Interviewer: The target is a bacterial transcriptional regulator of the HxlR family: MIKENLKKFELIEDCPVRSVLDRVGDKWSILVITILGECGTLRFNELNAVIGTISQKMLTVTLKTLEADGLISRKIYPQVPPRVEYSLTPLGESLLPAMSLLVDWALKNMPAIQASRKEYSQRKVLV

The starting nanobody, numbered sequentially like the target, is: QVQLQESGGGLVQSGGSLRLSCAASRNLANAFSQGWYRQAPGNQRELVASILLLGIIVYVDSVKGRFTISRDIAENTVYLQMNSLNPEDTAVYYCKGREFSGSGEVYYWGKGTQVTVSS

Predicted starting complex, target first:
Amino acid sequence: MIKENLKKFELIEDCPVRSVLDRVGDKWSILVITILGECGTLRFNELNAVIGTISQKMLTVTLKTLEADGLISRKIYPQVPPRVEYSLTPLGESLLPAMSLLVDWALKNMPAIQASRKEYSQRKVLV
Amino acid sequence: QVQLQESGGGLVQSGGSLRLSCAASRNLANAFSQGWYRQAPGNQRELVASILLLGIIVYVDSVKGRFTISRDIAENTVYLQMNSLNPEDTAVYYCKGREFSGSGEVYYWGKGTQVTVSS
Repeated sequence: MIKENLKKFELIEDCPVRSVLDRVGDKWSILVITILGECGTLRFNELNAVIGTISQKMLTVTLKTLEADGLISRKIYPQVPPRVEYSLTPLGESLLPAMSLLVDWALKNMPAIQASRKEYSQRKVLV
Repeated sequence: QVQLQESGGGLVQSGGSLRLSCAASRNLANAFSQGWYRQAPGNQRELVASILLLGIIVYVDSVKGRFTISRDIAENTVYLQMNSLNPEDTAVYYCKGREFSGSGEVYYWGKGTQVTVSS
């Protein structure tokens, strides 16, 4: 178990774990995952409107990346014009608890972080 | 386990305002979402407004610009300020909380508060 996990991390240059963490660290990916987790199924223009600050080009790239990673599904309904809907996959749903744990850590530790930031800024003022 | 208690519902004339409150029995600041749903007679329960993880706020289109969701973390309370009310806003309004614990997802619902808008 432990040796097998260490072996996985010894293959750093194409580490699958790091590529998943890159998605979690991507601002637009997190927003899309979070919104779909609450709202369920949405169309492109609905996602664009909720985020408000994302370009259509960037939203397109983000959705393609998330679909390729298996975190969202894209469903096309055969009508004229075609209706395209997005939702989280079960894999995408499984990411929500992990994101919540990170936020919980941040909330618990924000007073200490803010105190450290204030102390650091006060030392710099004396220079 | 969390109890949610809505207040502030009632009867109001068209064009009027109401402020709903949802008090939680413990802090839900790290919850995935806290928000408001509503159900009119004969309809399915629908999202009205929600505060999501990372401070994302969502509204259903029919209330945008008229309703404002906010949160007082110190008081464990979520608010819905409802302005320019019209009769189509008449519904039972439910407070909802959604969080994850180590074993899974947990939903919390209030009992609901009636909002009635007369023409």

Designer: All structures and outcomes here are computed rather than measured, with binding judged from how the predicted interfaces score.

Interviewer: What does Ile56Lys do in the binder's CDR2?

Designer: The modelled interaction gets weaker. Ile56 rests against the target's Leu31, Thr34 and Ile35, whereas lysine reaches to Val50 and Ile51 and hydrogen bonds to their backbone. The binder's Phe32 and Leu52 also lose contacts. A long, charged side chain probably suits this largely nonpolar patch poorly.

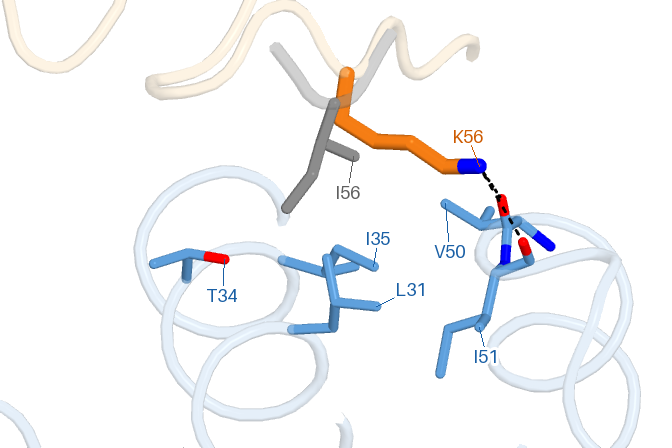
Ile56Lys near the target's Leu31, Thr34, Ile35, Val50 and Ile51, with the old side chain gray, the new one orange and target residues blue. Throughout, dashed lines are the polar contacts of just the one model drawn; the text follows the consensus of the predictions, so the two can differ.

Interviewer: And Ser33Arg, in CDR1?

Designer: It is predicted to destabilize the complex severely. Ser33 hydrogen bonds to the target's Glu38. Arginine could in principle pair with that acid, but no reliable binding arrangement emerges. It may be too large for the space.

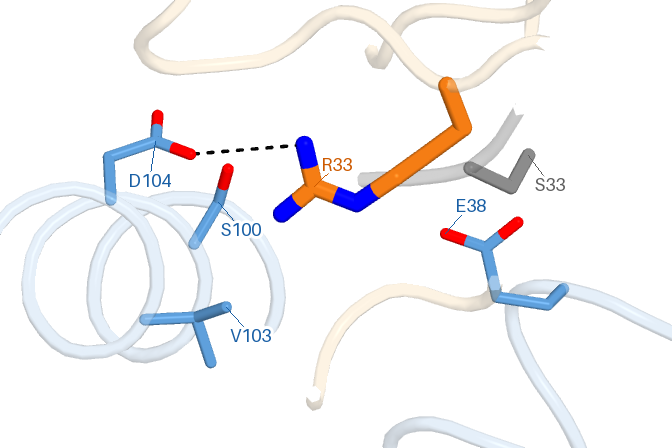
Ser33Arg with the target's Glu38, Ser100, Val103 and Asp104.

Interviewer: What about Val58Ala in CDR2 together with Phe100Leu in CDR3?

Designer: The predicted effect is strongly negative. Val58 touches the target's Cys39 and Val50, while Phe100 covers its Leu96, Pro97 and Ser100. With both shortened, the binder's placement becomes uncertain. Lost nonpolar surface is a plausible cause, though neither mutation can be blamed individually.

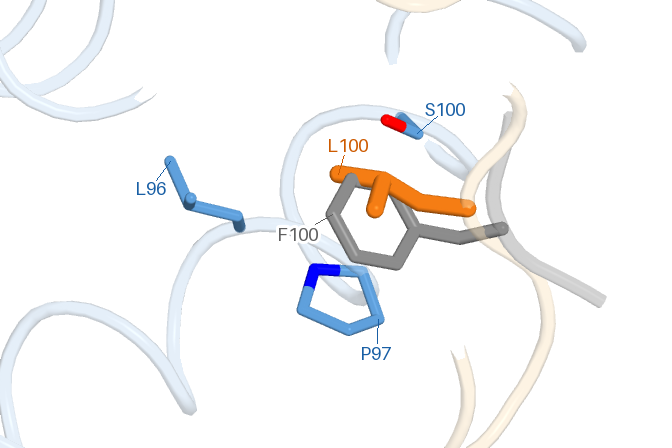
Phe100Leu with the target's Leu96, Pro97 and Ser100.

Interviewer: How does Arg98Leu fare in CDR3?

Designer: It is inferior by the score. Arg98 forms salt bridges with the target's Glu38 and Glu93 and a hydrogen bond to the Gly37 backbone. Leucine can make none of these and finds no lasting contact. The binder's Lys96 pairs with Glu38, apparently without making up the loss.

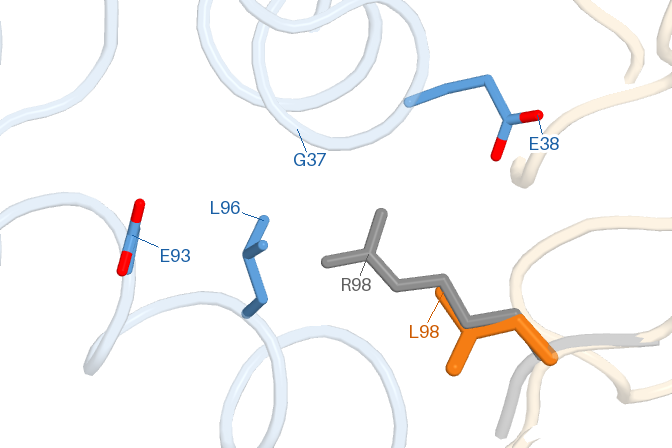
Arg98Leu with the target's Gly37, Glu38, Glu93 and Leu96.

Interviewer: What happens with Leu53Gln, in CDR2?

Designer: The modelled interaction gets stronger. Leucine lies against the target's Met99 and Val103. Glutamine keeps the Val103 contact and hydrogen bonds to both the side chain and backbone of the target's Ser100, which likely explains the gain. Elsewhere, the binder's Asn30 gains contact with the target's Leu107, and framework Tyr37 loses its bond to Glu38. The design with Gln53 becomes the template for further mutations.

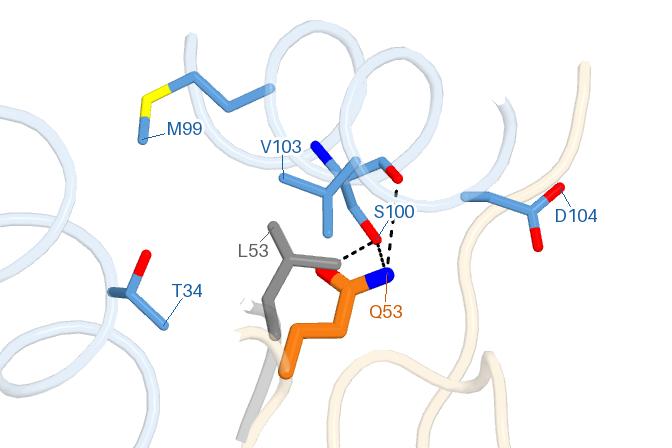
Leu53Gln with the target's Met99, Ser100 and Val103.

Interviewer: And Phe32His, in CDR1 of that template?

Designer: Its predicted effect is negative. Phenylalanine spans the target's Thr34, Gly37, Glu38 and Leu96. Histidine retains only Leu96, while adding contact and a hydrogen bond with Ser100. The broader, nonpolar ring seems to be worth more here than an extra polar bond.

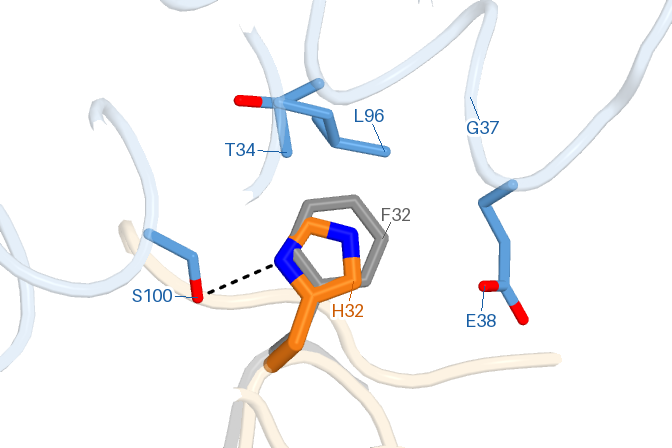
Phe32His with the target's Thr34, Gly37, Glu38, Leu96 and Ser100.

Interviewer: What comes of Tyr107Asn, in CDR3?

Designer: That design is superior by the score, so Asn107 joins the template. Neither tyrosine nor asparagine makes a persistent contact with the target, and the contacts leave the improvement unexplained.

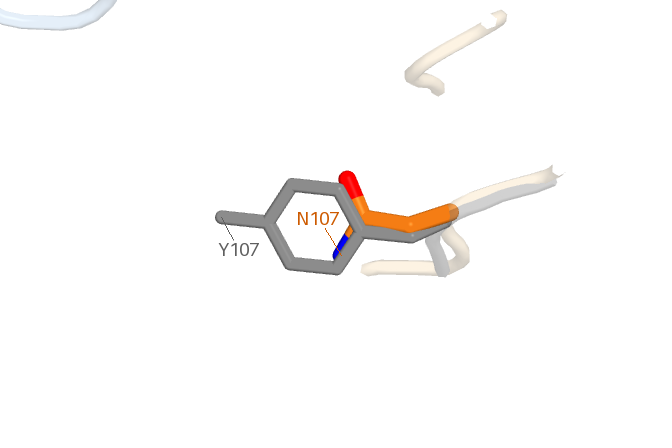
Tyr107Asn, with no target residue close enough to be drawn.

Interviewer: What if Gln53Leu now restores the original residue?

Designer: The reversal is predicted to destabilize the complex. Leucine still touches the target's Ser100 and Val103, but its hydrocarbon side chain cannot reproduce glutamine's hydrogen bonds. With the same neighbours in contact, this supports the idea that those bonds matter. Gln53 stays.

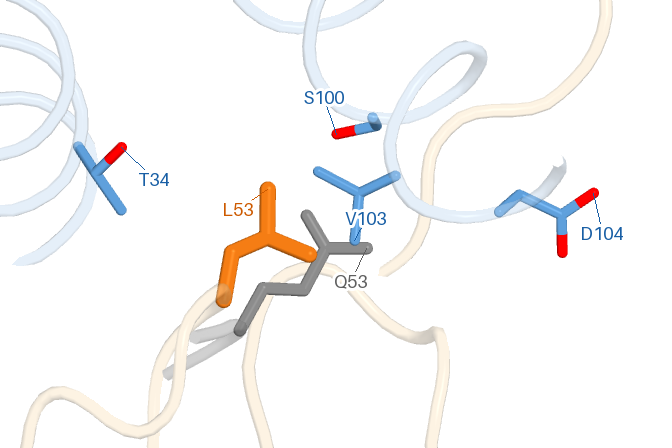
Gln53Leu with the target's Ser100 and Val103.

Interviewer: How do Ile56Thr and Val58Pro do together in CDR2?

Designer: They are predicted to stabilize the complex, and both enter the template. Threonine keeps the target's Ile35 but gives up Leu31 and Thr34, while proline preserves valine's contacts with Cys39 and Val50. The binder's framework Asp61 gains a salt bridge to the target's Arg43. A small shift in how the binder sits may be responsible, but the credit belongs to the pair. Evidently position 56 can do without some of isoleucine's contacts.

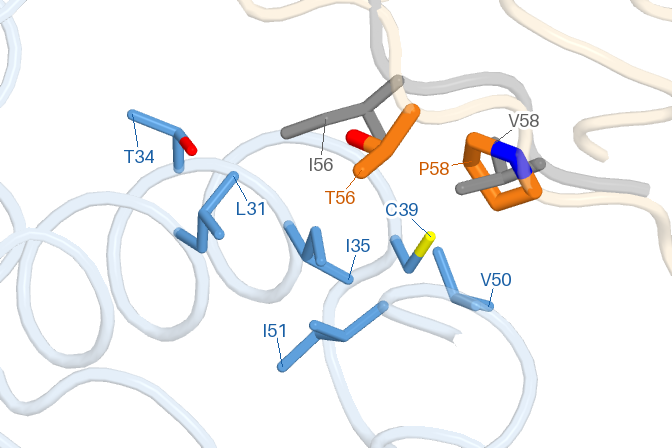
Ile56Thr and Val58Pro with the target's Leu31, Thr34, Ile35, Cys39 and Val50.

Interviewer: What about Asn30Asp in CDR1 combined with Arg98Gln?

Designer: The modelled interaction gets much weaker. Asp30 trades contact with the target's Leu107 for Lys108 and puts a negative charge near its Asp104. Gln98 only grazes Glu38, losing arginine's salt bridge and its bond to the Gly37 backbone. The bridge from the binder's Asp61 to Arg43 disappears too. Both mutations look electrostatically unfavorable, though their shares cannot be separated.

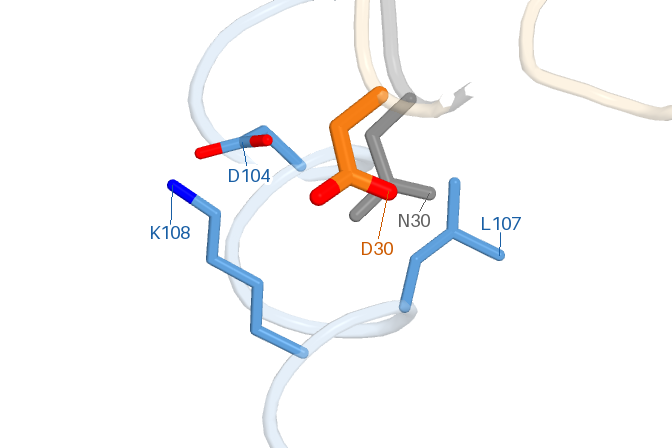
Asn30Asp with the target's Asp104, Leu107 and Lys108.

Interviewer: And Gln53Ser with Phe100Tyr?

Designer: By the score, the pair is inferior to the template. Serine loses the hydrogen bonds to the target's Ser100 and merely brushes Val103 and Leu107. Tyrosine covers the target's Leu96, Pro97 and Ser100 as phenylalanine does. That points toward position 53, but a cost from tyrosine's hydroxyl cannot be excluded.

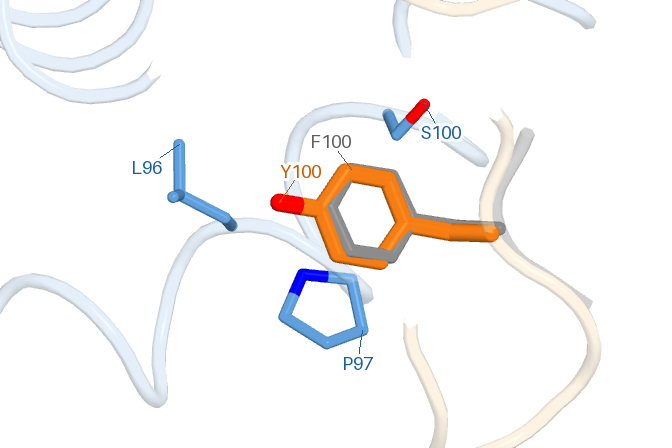
Phe100Tyr with the target's Leu96, Pro97 and Ser100.

Interviewer: What does Gln53Asn do by itself?

Designer: The predicted effect is negative. Asparagine has the same amide on a chain one carbon shorter, and it settles against the target's Leu107, leaving Ser100 and Val103. The binder's Thr56 also loses Ile35, while Leu54 gains Thr34. Reaching Ser100 appears to take glutamine's length as well as its polarity.

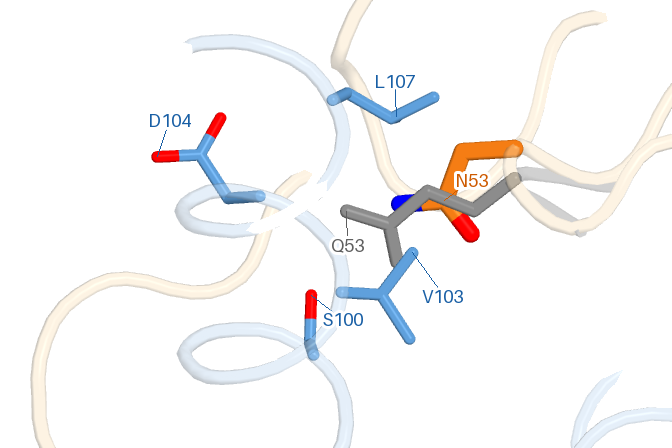
Gln53Asn with the target's Ser100, Val103 and Leu107.

Interviewer: How does this step go: Leu52Tyr, in CDR2?

Designer: It is predicted to destabilize the complex greatly. Leu52 nestles against the target's Thr34, Ile35 and Glu38. Tyrosine keeps only Glu38, adding a hydrogen bond to its backbone. Meanwhile the binder's Ser50 loses its hold on Glu38, and framework Leu47 leaves the target's Cys39. The bulky ring probably disrupts a close fit.

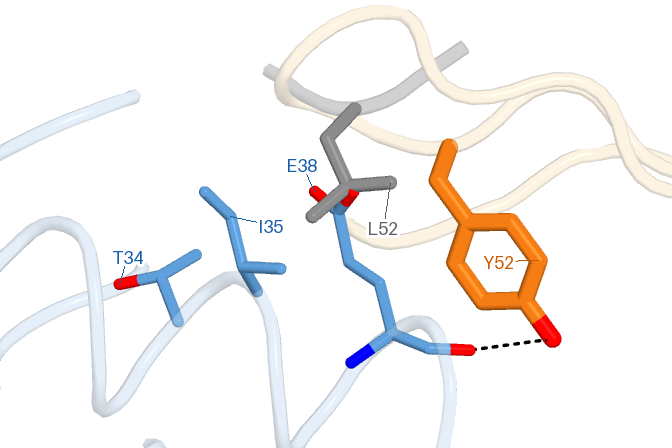
Leu52Tyr with the target's Thr34, Ile35 and Glu38.

Interviewer: And if Ser50Glu accompanies Leu52Tyr in that loop?

Designer: The result is far inferior to the template by the score. Tyr52 again holds only the target's Glu38. Glu50 has no stable contact where serine hydrogen bonds to that residue, perhaps because the two acids repel. The binder's Ser33 loses its bond to Glu38 too, although the backbone at positions 53 and 54 forms new ones. Since Leu52Tyr alone is so costly, the contribution of Ser50Glu is unclear.

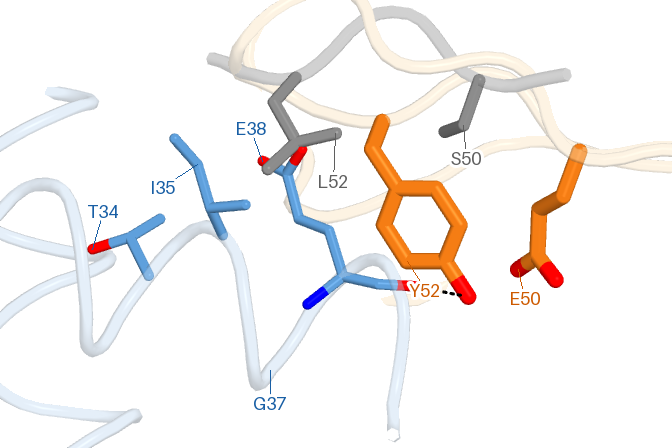
Leu52Tyr and Ser50Glu with the target's Thr34, Ile35, Gly37 and Glu38.

Interviewer: What about Ser50Tyr alone?

Designer: The modelled interaction becomes far weaker. Tyrosine still touches the target's Glu38 but lacks serine's hydrogen bond, and the bridge from the binder's Asp61 to Arg43 is lost. New links from the binder's Lys96 to Glu38 and Asn30 to Asp104 do not compensate. The position seems to need a small hydrogen bond donor.

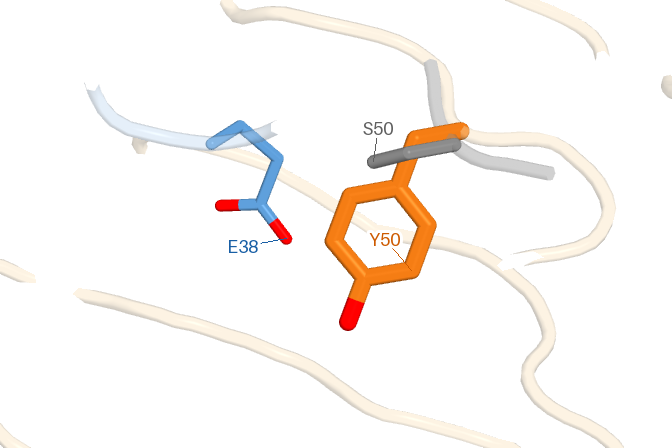
Ser50Tyr with the target's Glu38.

Interviewer: Which design comes out best overall?

Designer: The template carrying Leu53Gln, Ile56Thr, Val58Pro and Tyr107Asn. It is far superior to the start by the score, and its interface is predicted with confidence.

Its sequence is: QVQLQESGGGLVQSGGSLRLSCAASRNLANAFSQGWYRQAPGNQRELVASILQLGTIPYVDSVKGRFTISRDIAENTVYLQMNSLNPEDTAVYYCKGREFSGSGEVNYWGKGTQVTVSS

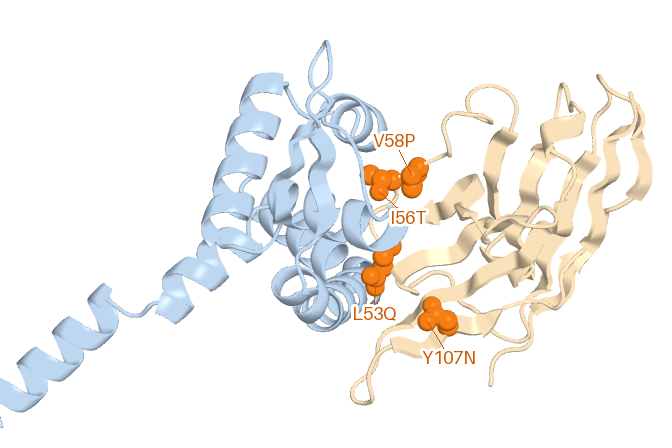
The whole final complex, with the target pale blue, the binder pale orange and side chains that differ from the start as orange spheres.

Interviewer: So what does this target want from a binder?

Designer: The predictions favor surrounding the target's Glu38 with small hydrogen bond donors, the binder's Ser33 and Ser50, and a positive charge, Arg98. They also favor Gln53, long and polar enough to bond to the target's Ser100.

For packing, they favor Leu52 against the target's Thr34 and Ile35, Phe32 across Thr34 and Leu96, and Phe100 over Leu96 and Pro97, although position 100 changes only in paired mutations. The compact Thr56 and Pro58 do well together against the target's Ile35, Cys39 and Val50, accompanied by the salt bridge from Asp61 to Arg43. Asparagine is preferred to tyrosine at binder position 107, for reasons the contacts do not reveal.

The predictions argue against bulky replacements at binder positions 33, 50 and 52, lysine at 56, histidine at 32, and losing Arg98 or Gln53. More tentatively, they discourage placing acids beside the target's Glu38 or Asp104.